# Mutating a nanobody against TusB

The target is the sulfurtransferase complex subunit TusB from a Pseudomonadales bacterium: MSTLHIINKQLPAQGLSACLRVMRPGDAILLIEDGVYLCATEPIAALPDTVHCHVLQEDLQARGLALPVAADNCQMVNYTGFVTLVCSHSRSLGWC

The starting nanobody is: DVQLVESGGGVVQPGGSLRLSCVASGYDFSDMRMGWYRQAPGKEREKVAHIGTDGSTDYADSAKGRFTISRDESKNTVYLQMNSLRPEDTAAYYCRANALNEIGPYWGQGTLVTVSS

Computed backbone of the complex, before any changes:
Amino acid sequence: MSTLHIINKQLPAQGLSACLRVMRPGDAILLIEDGVYLCATEPIAALPDTVHCHVLQEDLQARGLALPVAADNCQMVNYTGFVTLVCSHSRSLGWC
Amino acid sequence: DVQLVESGGGVVQPGGSLRLSCVASGYDFSDMRMGWYRQAPGKEREKVAHIGTDGSTDYADSAKGRFTISRDESKNTVYLQMNSLRPEDTAAYYCRANALNEIGPYWGQGTLVTVSS
């Protein structure tokens, strides 16, 4: 069983840390809406290799943002990739 | 599948220069964020430089001012121009790619750079 952890708002550091602590191998993070602001933060940059972080391109663009080139632990998906990512996990868990 | 092939490594004296190349295939290069990493004997692999799809760049502190990453869309190639080389730059250099909608990065097989007097 694998979980897609969807973050759609800027979580305080303690809330983001709680999400990271419950992740298991095969889980992934998806940053959407206001969650995209987290993509260059230290907790995301420090993710272990067993965890993949994704950020929705369209939500970055809607906010006038680009994925910083230094944010090498975040991988970009567009709407097509978002659908594929949701479908490839057994369940989704929202962190709002 | 994405394939990355590095070239341009070799032996050079301190103060010298080398240009590494990485040819990418198997994906639309315009959707690939590219980078160079290196691993010295007994050390962890570390970032050297990244270049985004828009041409923006980021460098590790050890590379700033000496190394330049660039990309050529017509050749599906990313380059690392290394100037003012030092013995501590001795390492295997690896090309890395992150492609839009792909899970996990792709890695090349590496090219060896040796800087010795």

The site includes a TusB loop, Leu67 to Asp72, and the following strand, Cys74 to Val77. The nanobody's CDR1 and CDR2 face the loop, while CDR3 runs beside the strand. Numbering is sequential along each chain, and residues belong to the nanobody unless assigned to the target.

All structures and changes in binding here are computed, with none measured. Each mutant is compared with its parent, the best design so far.

## D58Y and N101G

D58Y with N101G is predicted to be very harmful. In the parent, Asp58 rests on target Ala70, and Asn101 hydrogen-bonds to target Met76, Asn78 and Gly81. Glycine lacks the amide and may loosen CDR3, but the mutant cannot be placed reliably, and neither mutation is isolated.

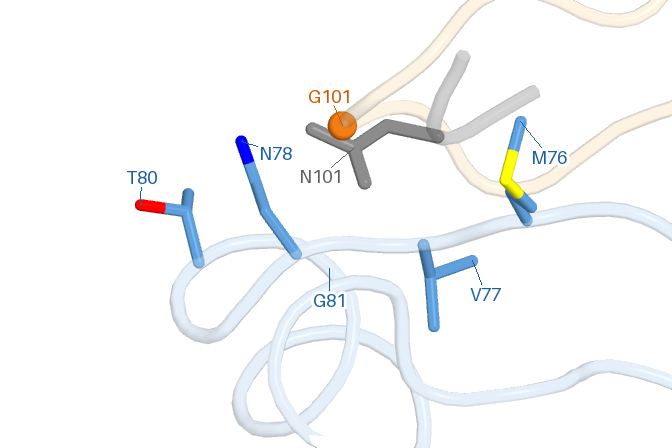
N101G near target Met76, Asn78 and Gly81, with the old side chain gray, the new orange and target residues blue. These views use one predicted model apiece and draw its polar contacts as dashes; the text goes by what most predictions agree on, which may be fewer bonds.

## N101D, E102A and G104L

N101D, E102A and G104L together score above the parent and are carried forward. Asp101 gives up the asparagine's hydrogen bonds and lies against target Thr80. The backbone bond to target Gln75 passes from position 104 to Ala102. Target Asp72 loses its bonds to Tyr37 and Arg96 but gains one to His50 and a salt bridge to Lys47, which may offset the losses.

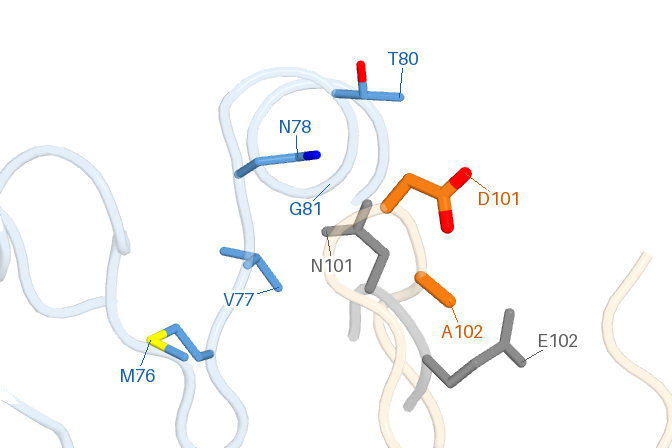
N101D and E102A beside target Met76, Asn78 and Thr80.

## I51E, A99S and L100F

The mutant with I51E, A99S and L100F comes out far behind in the prediction. Ile51 and Ala99 only graze TusB, whereas Leu100 fits against target Gln57, Met76 and Asn78. No dependable pose emerges. Phenylalanine may be too bulky there, or Glu51 may disturb the nanobody's own packing.

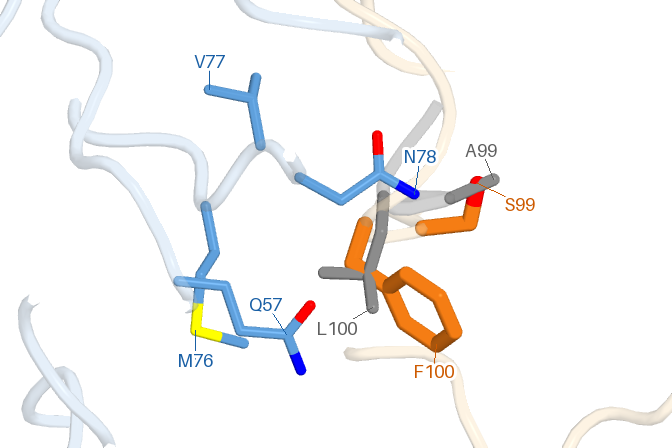
L100F and A99S with target Gln57, Met76, Val77 and Asn78.

## R96I, N98D and L104T

R96I, N98D and L104T give a mutant far inferior by the score. Of the original residues, only Asn98 engages TusB closely, hydrogen-bonding to target Gln75. Aspartate cannot donate a side-chain hydrogen bond as the amide can, but without a trustworthy pose the cause stays open.

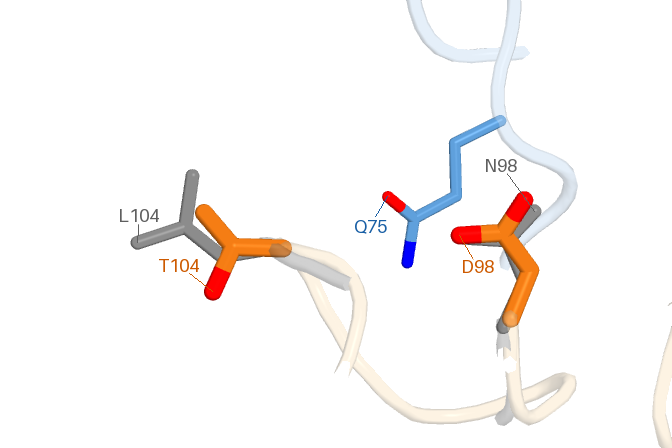
L104T and N98D laid onto the parent's pose, beside target Gln75.

## A102H and I103Q

With A102H and I103Q, the nanobody is predicted to bind much more weakly. The parent's Ala102 and Ile103 bond through their backbones to target Gln75 and His54, respectively, and Ile103 leans on target Thr84 and Leu85 in a helix. Polar glutamine may suit that patch poorly, though the mutant's position is uncertain.

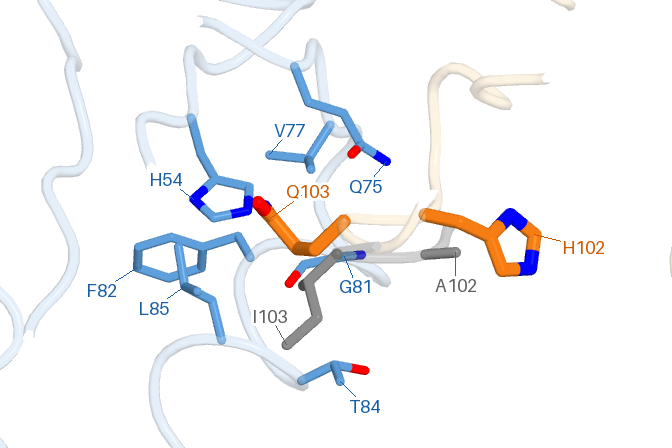
I103Q and A102H laid onto the parent's pose, near target His54, Gln75, Thr84 and Leu85.

## N98L and I103F

The pair N98L and I103F scores far below the parent and yields no reliable complex. Leucine cannot reproduce Asn98's hydrogen bond to target Gln75. Phenylalanine stays hydrophobic, but its ring may fit target Thr84 and Leu85 less well than isoleucine does.

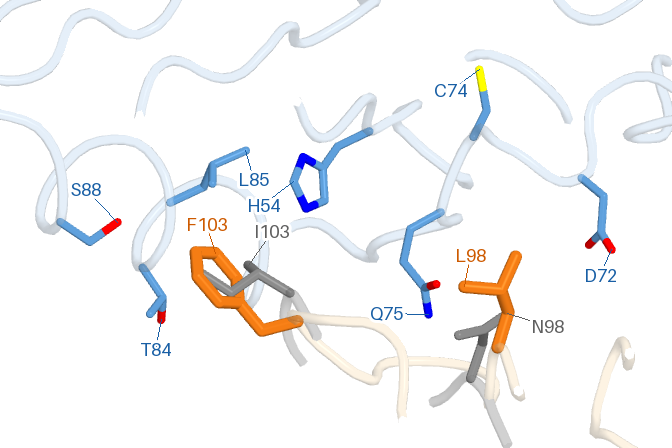
I103F and N98L among target His54, Gln75, Thr84 and Leu85.

## A99T and L104M

Combining A99T and L104M is predicted to be helpful, and this mutant becomes the parent. Where Ala99 only skims the strand, Thr99 makes a backbone hydrogen bond to target Gln75. Branched threonine favors an extended backbone, which may encourage that bond. Met104 merely brushes target His52 and Gln75.

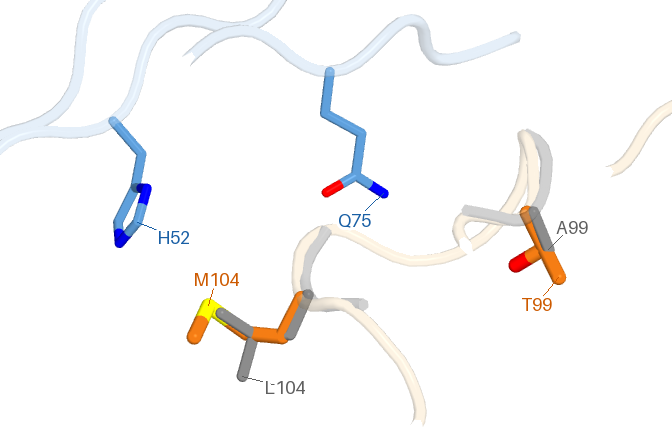
A99T and L104M next to target His52 and Gln75.

## H50R, D58Y and N98E

H50R, D58Y and N98E come out ahead in the prediction, and all are kept. Arg50 stays against target Asp72 and reaches the backbone of target Val69. Tyr58 keeps contact with target Ala70 while removing a negative charge near target Asp72, plausibly easing repulsion. Glu98 still lies on target Gln75, and Tyr37 and Arg96 regain their bonds to target Asp72.

Since D58Y is accommodated here, suspicion for the first mutant's loss shifts toward N101G, although the backgrounds differ.

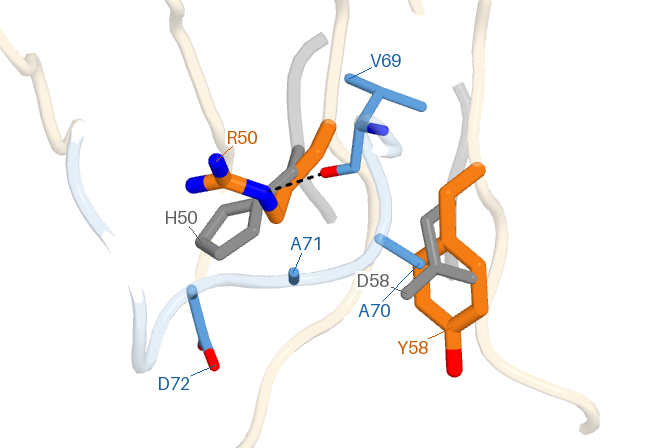
H50R and D58Y at target Val69, Ala70, Ala71 and Asp72.

## S56R and R96T

S56R with R96T is far inferior by the score. Arg56, like serine, hardly reaches target Val69. Thr96 loses the arginine's bond to the backbone of target Asp72, while Tyr37 and Arg50 lose their bonds to the same loop. Arg96 may therefore support a wider network.

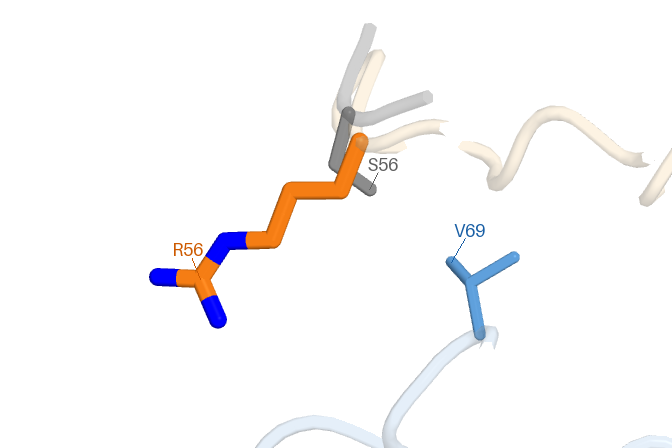
S56R beside target Val69.

## Y58D, T99A and D101N

The reversions Y58D, T99A and D101N are together predicted to be harmful. Asn101 recovers its original hydrogen bonds, but the backbone bonds from position 99 to target Gln75 and from Leu100 to target Asn78 disappear, as does Lys47's salt bridge. Restoring one residue's contacts need not improve the whole interface.

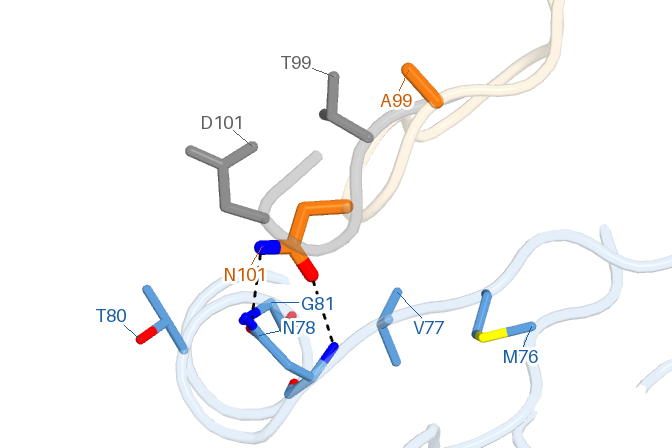
D101N and T99A with target Met76, Asn78, Thr80 and Gly81.

## I51F, I103V and P105H

I51F, I103V and P105H leave the mutant far behind in the prediction, with no settled pose. Ile51 and Pro105 are marginal contacts, while Ile103 sits against target His54, Thr84 and Leu85. Shorter valine may underfill that patch, though the other mutations could alter the fold or the shape of CDR3.

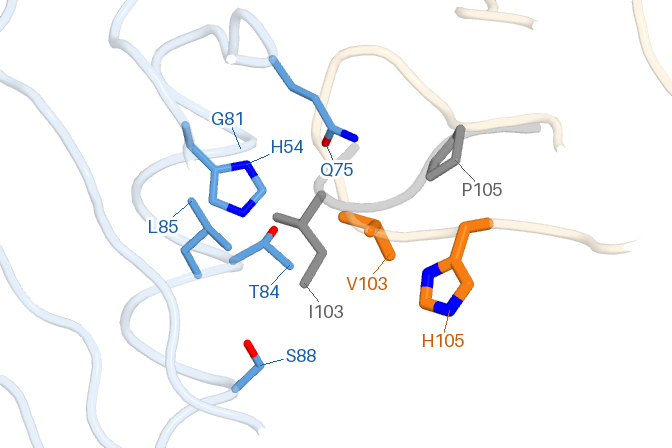
I103V and P105H near target His54, Gln75, Thr84 and Leu85.

## R33S, L100V and P105E

The nanobody carrying R33S, L100V and P105E is predicted to bind far more weakly. Serine loses Arg33's packing against target Leu67 and its bonds to the backbone of target Pro68 and Ala71. Val100 holds the strand but no longer reaches target Gln57, and Glu105 finds no lasting partner. The nanobody shifts, and Arg50, Arg96 and Thr99 lose hydrogen bonds.

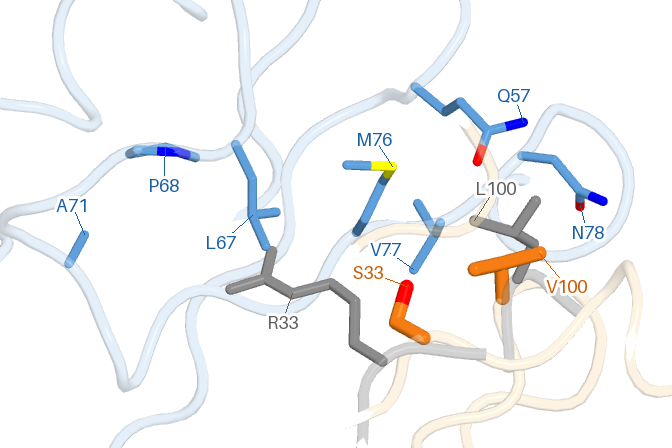
L100V and R33S with target Gln57, Leu67, Pro68, Ala71 and Met76.

## L100A and I103H

L100A plus I103H scores below the parent. Ala100 keeps the backbone bond to target Asn78 but loses target Gln57 and Met76. His103 occupies the isoleucine's patch and bonds to target Thr84, while the parent's backbone bond to target His52 disappears. The new polar contact apparently does not repay these losses.

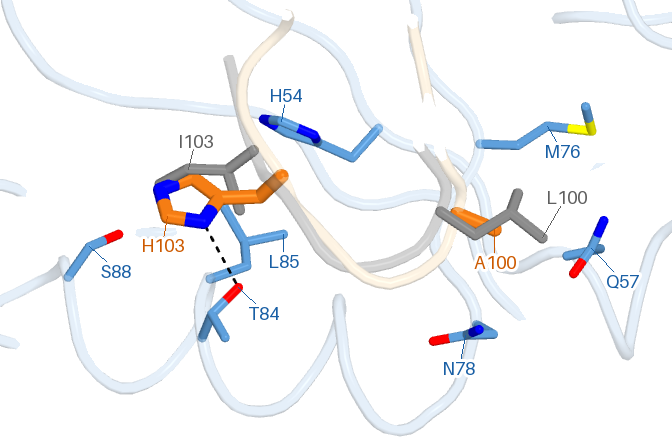
I103H and L100A among target His54, Gln57, Met76, Thr84 and Leu85.

## Y58R, M104S and P105L

Together, Y58R, M104S and P105L are predicted to be very harmful. Tyr58 covers target Ala70 in the parent, whereas Met104 and Pro105 scarcely meet TusB. The mutant has no credible pose, and these modest contacts do not explain so large a loss.

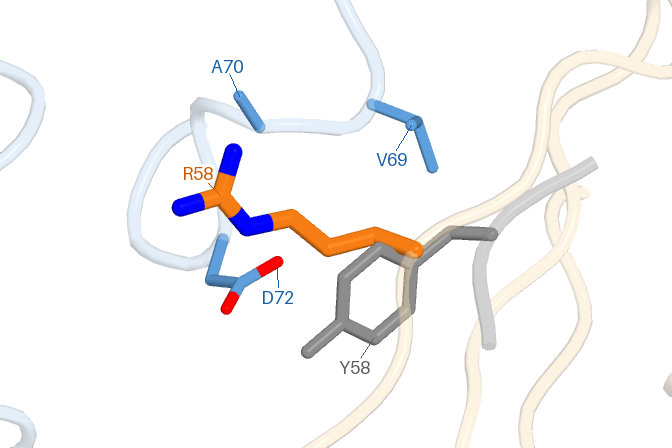
Y58R beside target Val69, Ala70 and Asp72.

## R33Y, S56G and E98L

The combination of R33Y, S56G and E98L scores far below the parent and cannot be positioned with confidence. Tyrosine is unlikely to reproduce Arg33's bonds to the target loop's backbone, and leucine removes the polar group facing target Gln75. Either could matter more than losing the peripheral Ser56.

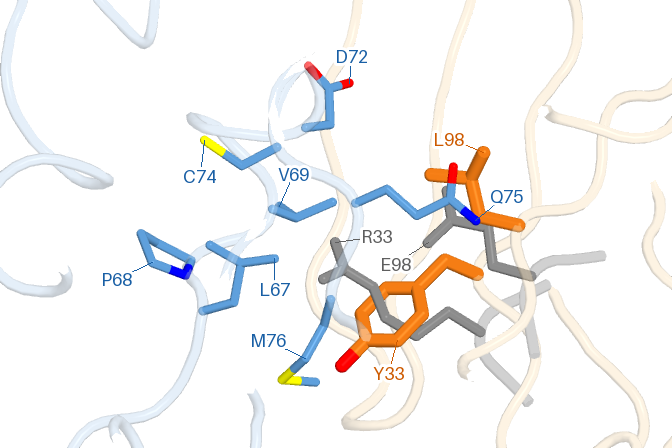
R33Y and E98L near target Leu67, Pro68 and Gln75.

## G52D and S56G

G52D with S56G is predicted to be harmless, scoring about level with the parent, which is retained. Asp52 settles against target Val69, while position 56 remains at the fringe. The added contact brings no evident net gain.

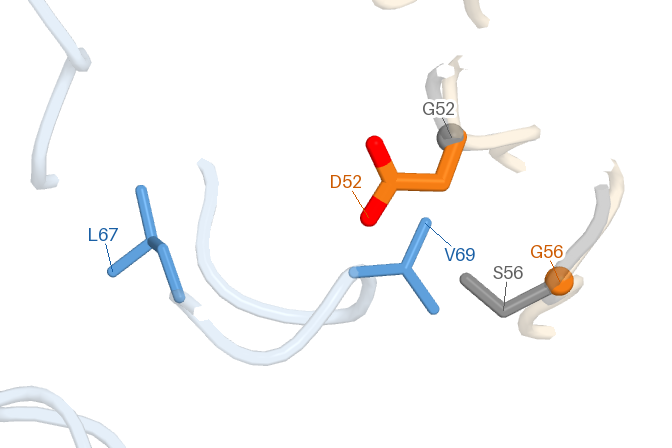
G52D and S56G next to target Leu67 and Val69.

## R33Y, T57N and M104Q

R33Y, T57N and M104Q make a mutant inferior by the score. Tyr33 lies on target Met76, abandoning the arginine's hold on the loop, and Leu100 loses target Val77. Positions 57 and 104 keep only glancing contacts, so R33Y is the likeliest cause, though it is not isolated.

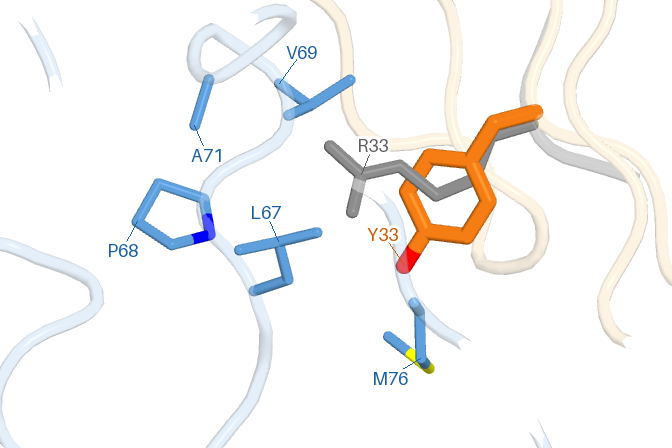
R33Y with target Leu67, Pro68, Ala71 and Met76.

## The resulting design

The best design carries H50R, D58Y, N98E, A99T, N101D, E102A and G104M. It is predicted to bind much more tightly than the start, with a confidently modelled interface.

Its sequence is: DVQLVESGGGVVQPGGSLRLSCVASGYDFSDMRMGWYRQAPGKEREKVARIGTDGSTYYADSAKGRFTISRDESKNTVYLQMNSLRPEDTAAYYCRAETLDAIMPYWGQGTLVTVSS

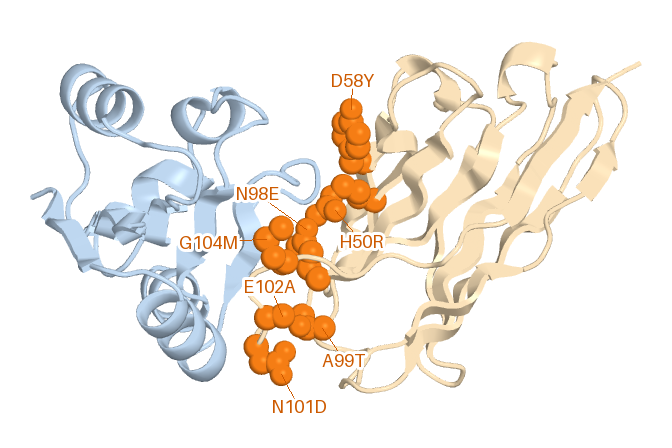
The whole complex, with TusB pale blue, the nanobody pale orange and side chains that differ from the start as orange spheres.

## What TusB wants from a binder

At the target's Leu67 to Asp72 loop, the predictions favor long, positive hydrogen-bond donors. Arg33, Arg50 and Arg96 reach its backbone, while Lys47 and the neutral Tyr37 engage target Asp72. Uncharged Tyr58 covers target Ala70.

Along the target strand, they favor backbone hydrogen bonds from Thr99, Leu100 and Ala102, with Glu98 beside target Gln75 and Asp101 farther on at target Thr80. Aliphatic side chains supply the main CDR3 packing: Leu100 against target Gln57 and Met76 to Asn78, and Ile103 against target His54, Thr84 and Leu85.

They argue against replacing Arg33 or Arg96, resizing Leu100 or Ile103, making position 103 polar, or returning an acid to position 58. Because every mutant combines several mutations, these preferences remain inferences about groups of changes.